# Changes to a nanobody designed against DnaJ

Target, the molecular chaperone DnaJ from Aliarcobacter cryaerophilus (possibly a single domain): MNYDDFIKAVELFGIISNMSKKDIKKRYLKLSKKYHPDMSGGSNEKFMELKKSYEILQEYMDSYNFSFEESEFKKQFPAFTNYKNWVK

Starting nanobody, numbered sequentially along the chain: EVQLVESGGGLVQAGGSLRLSCAASGSDFERVTSRWYRQAPGKQRELVASITSDGLTGYVDSVKGRFTISRDNAENTLYLQMNSLKPEDTAVYYCWDMLYDGGFTSYWGQGTQVTVSS

In silico complex, binder last:
């Protein structure tokens, strides 16, 4: 995976800002239907390029080193800042 | 050949508004993702706003609430409405498109100068 291929995958998926893995998968499924070879706007070439781009994004996400510090948790999950309510 | 042409830049006082346009010329292409970038003197080019073919939009925090990206499919034109302009918004603004024209290919416009005076 090189940066040029990574950035092309980001651009193809229309990723604008931080996105969850779940939202990236939803984008993939939507684009897969649009570009499927059986669709009027689809082709084998489009579908295979989309699949390659999704594999690049999956490798990025699978290789990502998470921070487990409190500051990162509060940033990502502000609704869970009251830990007592979360565990109850 | 695909060409992107920006227009609508200029000089405006702080608090004012401008609407940038980016027309795509050529044939046999399908728009995939469109973006506006800007580059201030001595700074790196930065993303300003993005819109997908299915209407998913996003903005950098510094322009959120003031700028609106949109697309007119009938005119095949990308827009950036810039309101409440600040001197910090002074930059060359570039449109960028990823199109499908036998492959997923990106194109840059030539840029349009926006200058916001205090």
């Amino acid at each position: 995976m090189n940066y040029d291929d990574f950035i092309k995958a980001v651009e193809l998926f229309g990723i604008i800002s931080n996105m969850s893995k779940k939202d990236i998968k939803k984008r993939y499924l939507k684009l897969s239907k649009k570009y499927h070879p059986d669709m009027s706007g689809g082709s084998n070439e489009k579908f295979m390029e989309l699949k390659k781009s999704y594999e690049i994004l999956q490798e990025y996400m699978d290789s990502y080193n998470f921070s487990f510090e409190e500051s990162e948790f509060k940033k990502q999950f502000p609704a869970f800042t009251n830990y007592k309510n979360w565990v109850k | 050949e695909v060409q992107l042409v920006e227009s609508g830049g200029g000089l405006v006082q702080a608090g004012g508004s401008l609407r940038l346009s980016c027309a795509a010329s050529g044939s046999d292409f399908e728009r995939v993702t469109s973006r506006w970038y800007r580059q201030a003197p001595g700074k790196q080019r930065e993303l300003v706003a993005s819109i997908t073919s299915d209407g998913l939009t996003g903005y950098v925090d510094s322009v959120k609430g003031r700028f609106t990206i949109s697309r007119d499919n009938a005119e095949n034109t990308l827009y950036l409405q810039m309101n409440s302009l600040k001197p910090e918004d002074t930059a060359v603004y570039y449109c960028w498109d990823m199109l499908y024209d036998g492959g997923f290919t990106s194109y840059w416009g030539q840029g349009t100068q926006v200058t916001v005076s205090s």

All structures and effects on binding described here are computed predictions, not experimental measurements.

## Round 1

R35V + F104W is predicted to be severely damaging. In the starting nanobody, Arg35 (CDR1) hydrogen-bonds to the backbone of DnaJ Ile15, while Phe104 (CDR3) packs against DnaJ Leu12, Tyr35, Lys46 and Glu49. Valine cannot replace that bond, and tryptophan may be too large. With no reliable complex modelled, either could be responsible.

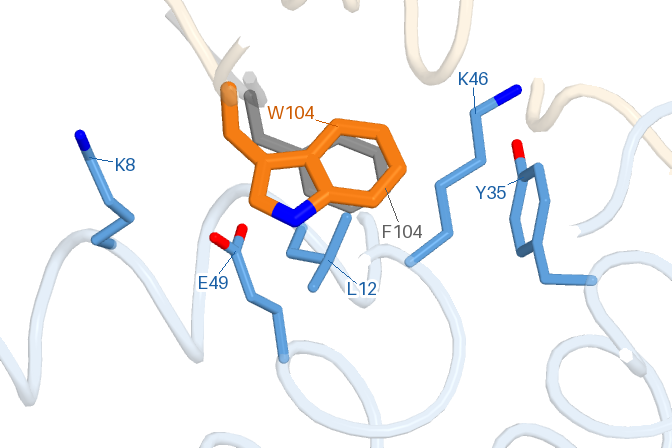
F104W beside DnaJ Lys8, Leu12, Tyr35, Lys46 and Glu49, with the old side chain gray, the new one orange and target residues blue. The close-ups each come from a single predicted structure, whose polar contacts are dashed; only those that persist from model to model count as bonds in the text.

## Round 2

S50L + F104Y is also predicted to be severely damaging, leaving no dependable binding arrangement. Leucine could crowd DnaJ Ile16, against which Ser50 (CDR2) rests, or the added hydroxyl at position 104 could fit poorly near DnaJ Leu12.

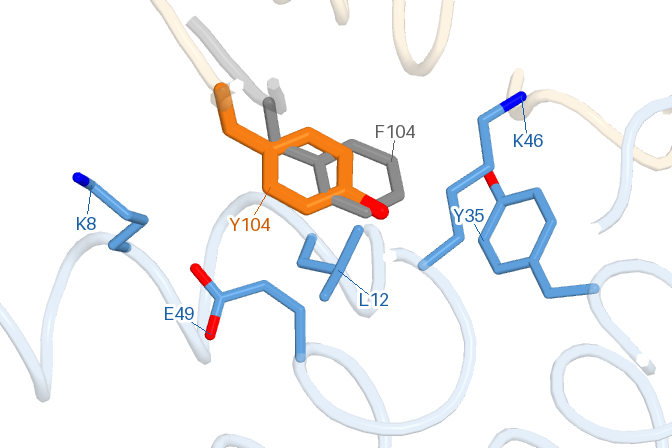
F104Y with DnaJ Lys8, Leu12, Tyr35, Lys46 and Glu49.

## Round 3

S50Y + Y100E is predicted to be damaging. Tyr50 still meets DnaJ Ile16, so a larger residue can fit there. In CDR3, Glu100 forms a salt bridge with DnaJ Lys46, which Tyr100 packed against. However, the nanobody's Glu30 loses its own bridge to that lysine, and its Thr33 loses a hydrogen bond to the DnaJ Glu11 backbone. The new charge pair may merely displace an existing one.

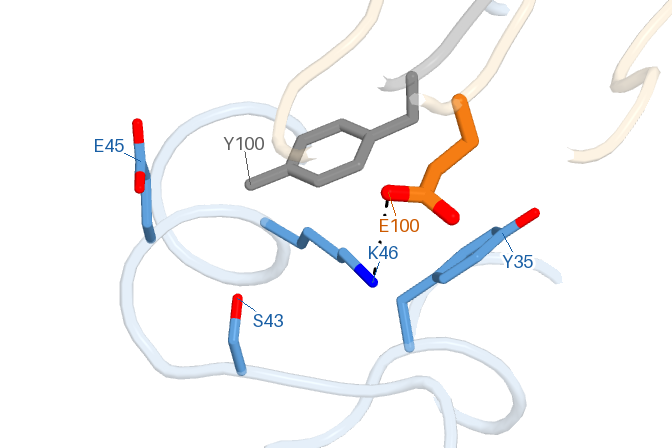
Y100E with DnaJ Tyr35, Ser43, Glu45 and Lys46.

## Round 4

L56F is predicted to be advantageous and gives the new working design. Leu56 (CDR2) only grazes DnaJ Gly14, whereas phenylalanine packs against DnaJ Met19 and Arg27. A broad ring probably suits the methionine and the arginine's flat, charged end. The nanobody's Thr52 also gains a hydrogen bond to Arg27, although its Phe104 loses some contact.

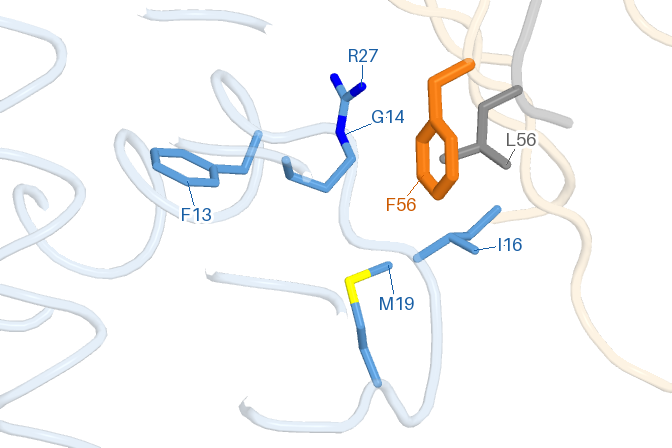
L56F with DnaJ Phe13, Gly14, Ile16, Met19 and Arg27.

## Round 5

Y59V + G102K is predicted to be tolerated, without gain, and is not kept. Valine at CDR2 position 59 brushes DnaJ Ile16 as tyrosine did. Lys102 (CDR3) reaches DnaJ Glu49, unlike glycine, but forms no salt bridge. Both positions appear peripheral.

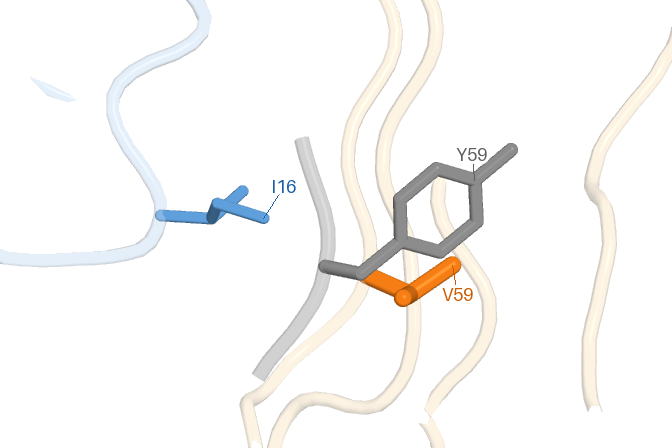
Y59V beside DnaJ Ile16.

## Round 6

The pair S53G + Y59W is predicted to be damaging. Ser53 (CDR2) packs on DnaJ Lys34 and hydrogen-bonds to DnaJ Tyr35, while glycine here only skims Lys34. Trp59 adds bulk without engaging DnaJ Ile16 further, and the Thr52 bond to DnaJ Arg27 disappears. The cost cannot be assigned to either change alone.

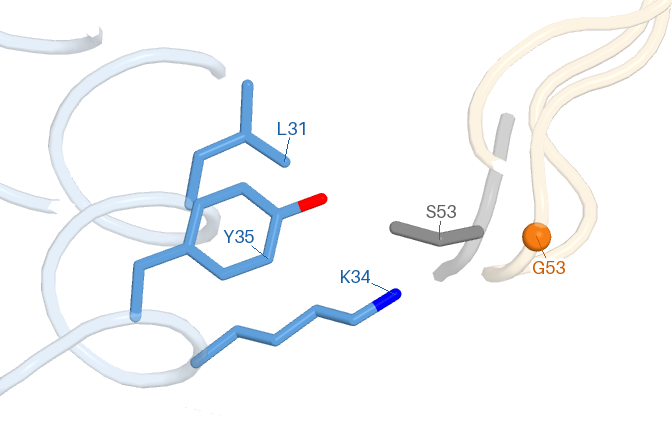
S53G with DnaJ Leu31, Lys34 and Tyr35.

## Round 7

G58V + Y100D is predicted to be severely damaging, and no credible complex emerges. Tyr100 packs on DnaJ Lys46 and hydrogen-bonds to DnaJ Glu45, so aspartate removes a ring and may repel that glutamate. Valine could also strain CDR2 where Gly58 passes DnaJ Ile16.

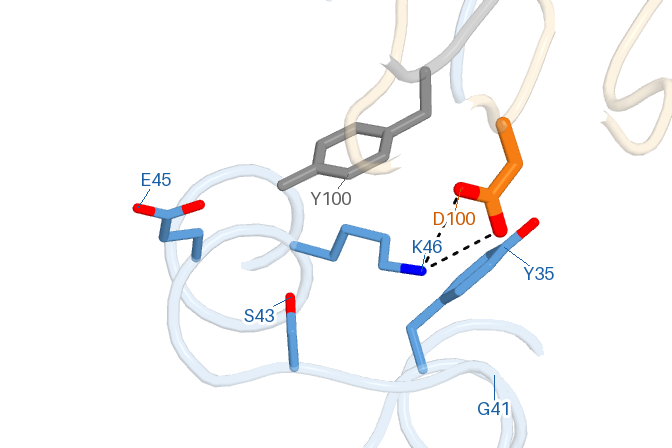
Y100D with DnaJ Tyr35, Ser43, Glu45 and Lys46.

## Round 8

On its own, Y59I is predicted to be tolerated, with no net effect, and the working design stands. Isoleucine touches DnaJ Ile16 as lightly as tyrosine does, suggesting that the ring is dispensable. Hydrogen bonds from the nanobody's Thr52 and Ser53 are lost without evident cost.

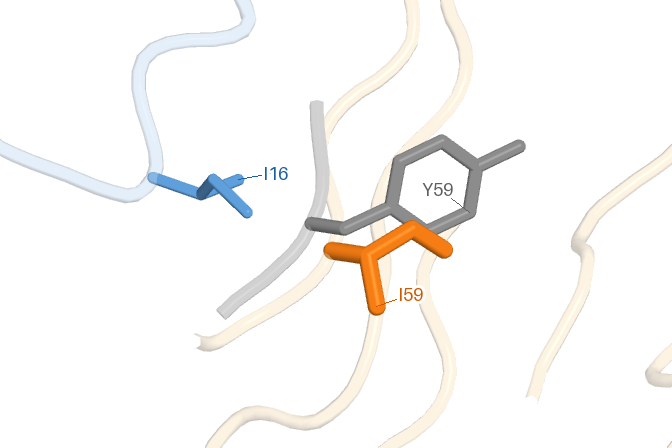
Y59I beside DnaJ Ile16.

## Round 9

S53P + Y100F is predicted to be neutral and is not carried forward. Proline gives up the serine's hydrogen bond but packs against DnaJ Leu31, Lys34 and Tyr35. Phe100 likewise replaces a hydrogen bond to DnaJ Glu45 with packing and stays against DnaJ Lys46. Nonpolar contact may compensate for the missing hydroxyls.

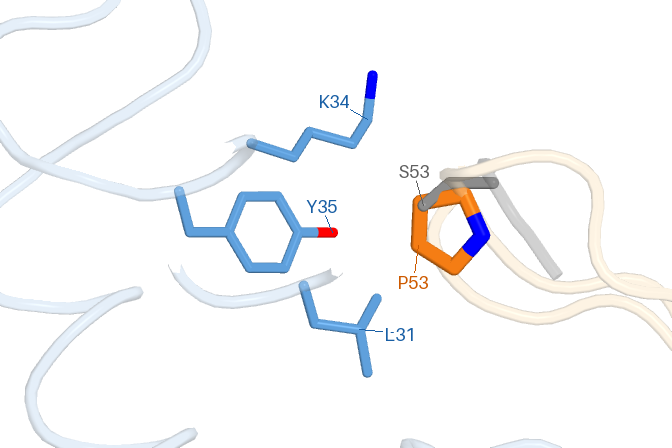
S53P with DnaJ Leu31, Lys34 and Tyr35.

## Round 10

T33A + Y100F is predicted to be advantageous, and both changes enter the working design. Ala33 (CDR1) loses the threonine's packing and hydrogen bond at DnaJ Glu11, while Phe100 again lies against DnaJ Glu45 and Lys46. The contacts, mostly losses, do not explain the gain. Since Y100F was neutral with another partner, Ala33 may contribute, but neither change is isolated.

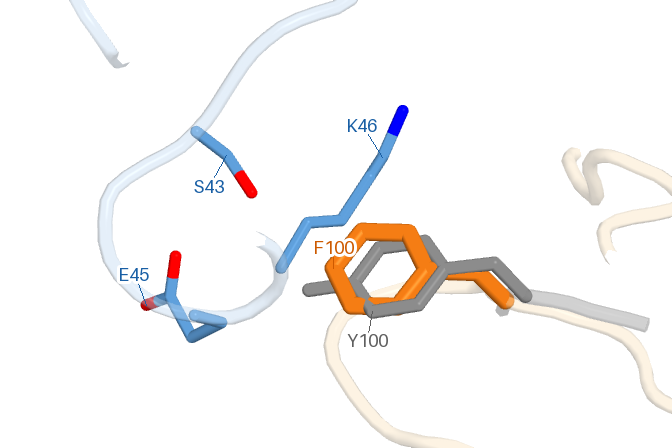
Y100F with DnaJ Ser43, Glu45 and Lys46.

## Round 11

E30G is predicted to be damaging. Glu30 (CDR1) forms a salt bridge with DnaJ Lys46, whereas glycine makes no lasting contact. The nanobody's Ser53 also loses its bond to DnaJ Tyr35. The missing charge, a more flexible loop, or both may account for the decline.

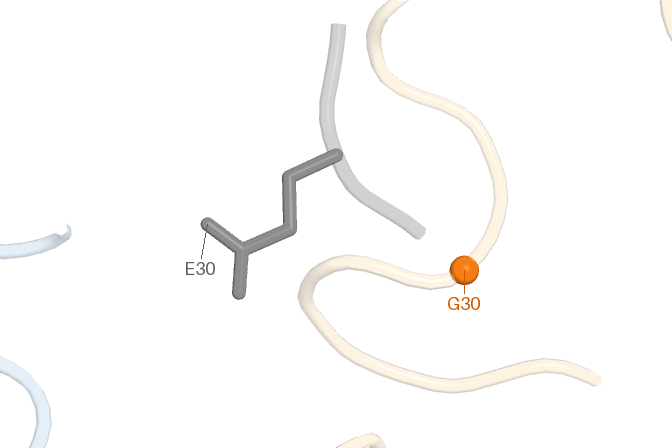
E30G, with the old binder overlaid on the new pose and no target residue near enough to draw.

## Round 12

V32F + Y59S is predicted to be tolerated but no better, so it is set aside. Val32 (CDR1) lightly touches DnaJ Leu12 and Tyr35, and phenylalanine packs against both, along with DnaJ Lys46. Ser59 remains marginal beside DnaJ Ile16. Additional contact evidently need not improve a design.

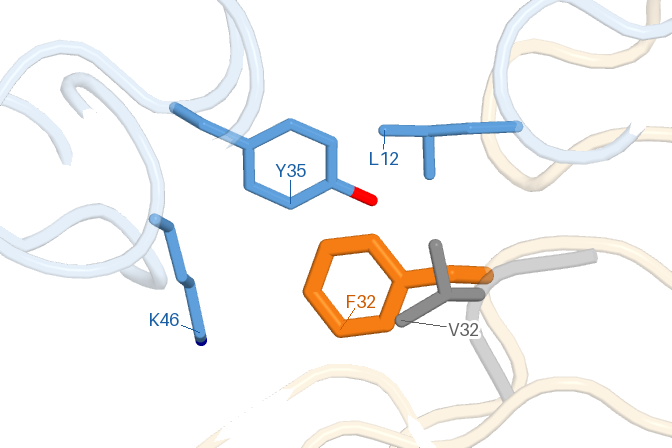
V32F with DnaJ Leu12, Tyr35 and Lys46.

## Round 13

The single change R35E is predicted to be severely damaging, with no trustworthy pose remaining. Arg35 lies against DnaJ Glu11 and hydrogen-bonds to the DnaJ Ile15 backbone. Glutamate cannot donate that bond and probably repels Glu11. A need for arginine here would also fit the result with valine in round 1.

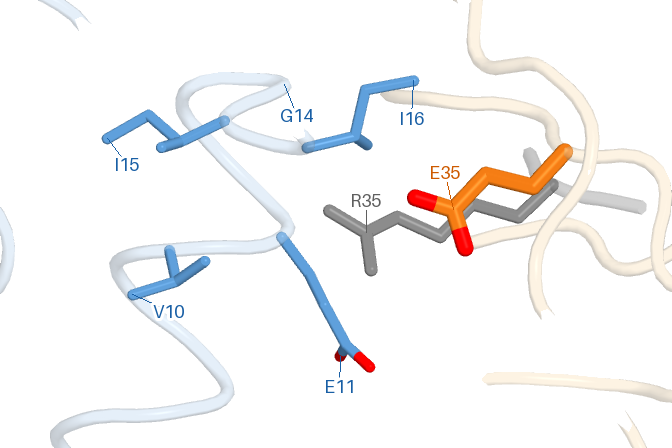
R35E with DnaJ Val10, Glu11, Gly14, Ile15 and Ile16.

## Round 14

M98A is predicted to be damaging. Met98 (CDR3) only brushes DnaJ Lys8, Glu11 and Leu12, but alanine loses steady contact altogether, and the nanobody's Phe100 and Phe104 shift their packing. The methionine may fill space that helps position these rings.

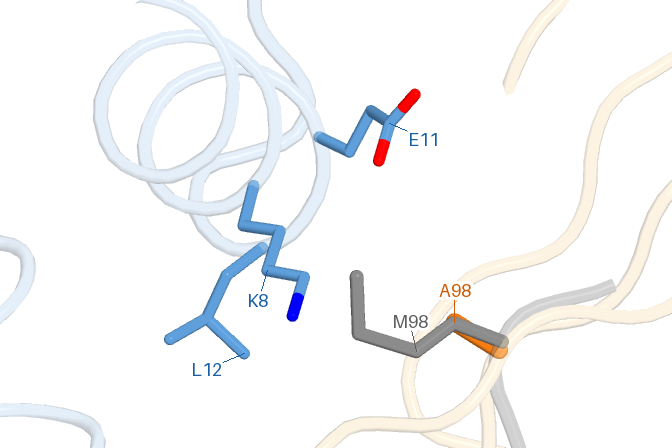
M98A with DnaJ Lys8, Glu11 and Leu12.

## Round 15

R31A + S53G is predicted to be advantageous and becomes the working design. Arg31 (CDR1) has no stable contact, whereas alanine just reaches DnaJ Tyr35. Gly53 trades the serine's bond to Tyr35 for a backbone hydrogen bond to DnaJ Lys34. The nanobody's Val32 now packs on DnaJ Leu12 and Tyr35, although the salt bridges from Glu30 to DnaJ Lys46 and from Asp54 to DnaJ Lys30 are lost.

Smaller side chains may let the loops settle closer. S53G was part of a damaging pair in round 6, so its effect may depend on context, or its partners may decide the outcome.

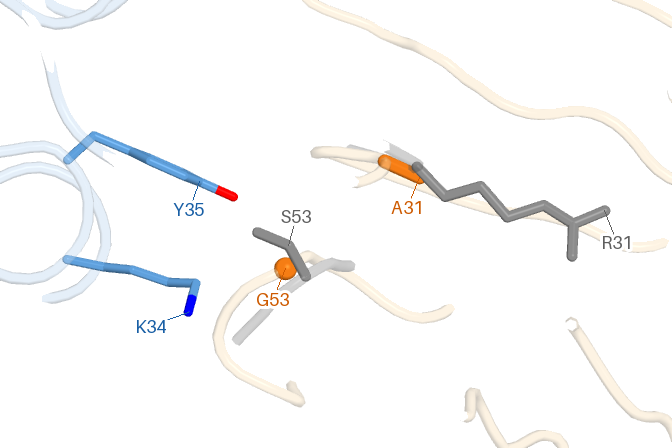
S53G and R31A with DnaJ Lys34 and Tyr35.

## Round 16

G53L + F104I is predicted to be damaging. Leu53 packs on DnaJ Lys34 and Tyr35 but lacks the glycine's backbone bond. Ile104 keeps contact with DnaJ Glu49 while losing DnaJ Leu12, Lys46 and a backbone hydrogen bond to Lys8. Phenylalanine may fit this site particularly well, although every replacement has come with another change.

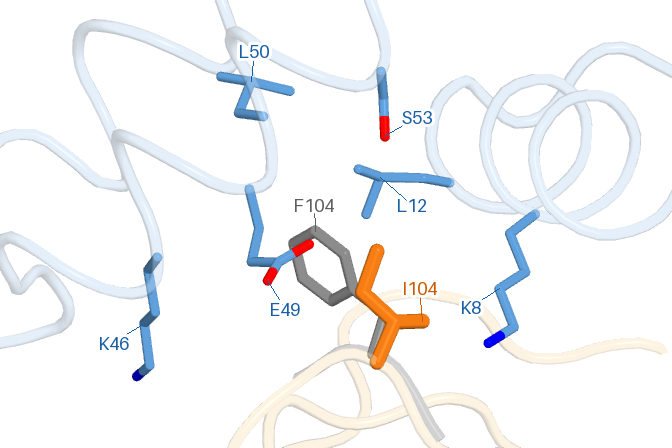
F104I with DnaJ Lys8, Leu12, Lys46, Glu49, Leu50 and Ser53.

## Round 17

A33K + W96H is predicted to be severely damaging, and the complex can no longer be modelled with confidence. Ala33 sits beside DnaJ Glu11 and Leu12, and Trp96 (CDR3) packs on Glu11. Lysine may lack room despite its complementary charge, and histidine offers less packing surface.

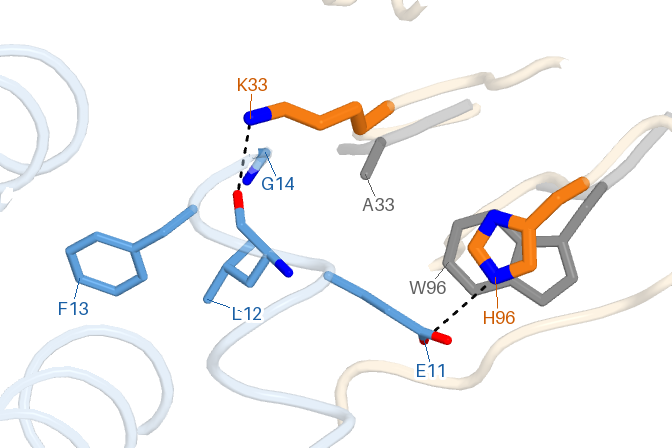
A33K and W96H with DnaJ Glu11, Leu12, Phe13 and Gly14.

## What the predictions favor

The best design, from round 15, carries R31A + T33A + S53G + L56F + Y100F. It is predicted to be far better than the start, with a confidently modelled interface.

Final sequence: EVQLVESGGGLVQAGGSLRLSCAASGSDFEAVASRWYRQAPGKQRELVASITGDGFTGYVDSVKGRFTISRDNAENTLYLQMNSLKPEDTAVYYCWDMLFDGGFTSYWGQGTQVTVSS

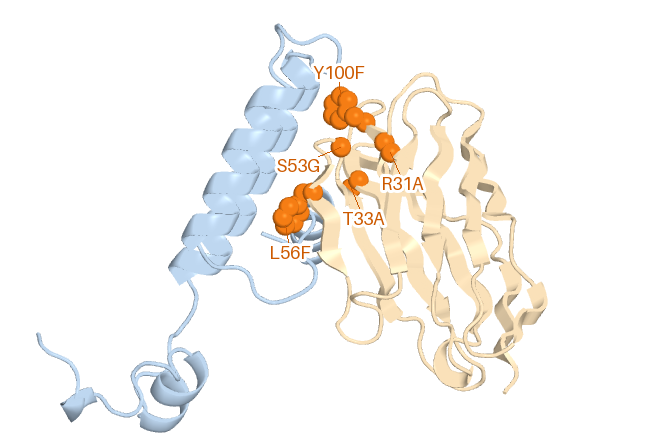
The final complex, with DnaJ in pale blue, the nanobody in pale orange and side chains that differ from the start as orange spheres.

The predictions favor a long, positive hydrogen-bond donor at nanobody position 35, where arginine meets DnaJ Glu11 and the Ile15 backbone. They also favor an aromatic ring at position 56, against DnaJ Met19 and Arg27. That arginine is further held by the nanobody's Thr52 and Asp54, while its Leu47 and Ser50 cover DnaJ Ile16.

Along the DnaJ helices bearing Lys8, Glu11 and Leu12 and Glu45, Lys46 and Glu49, the preferred CDR3 surface is large and mostly nonpolar: Trp96, Met98, Phe100 and Phe104. Small residues at nanobody positions 31, 33 and 53 appear suitable, though each was introduced in a pair. Position 59 accepts valine, isoleucine or serine.

The predictions argue against reversing the charge at nanobody position 35, trimming Met98 or placing glycine at 30. On the weaker evidence of paired changes, they also discourage acids at 100, replacing Phe104 or Trp96, and added bulk at 33, 50 or 58.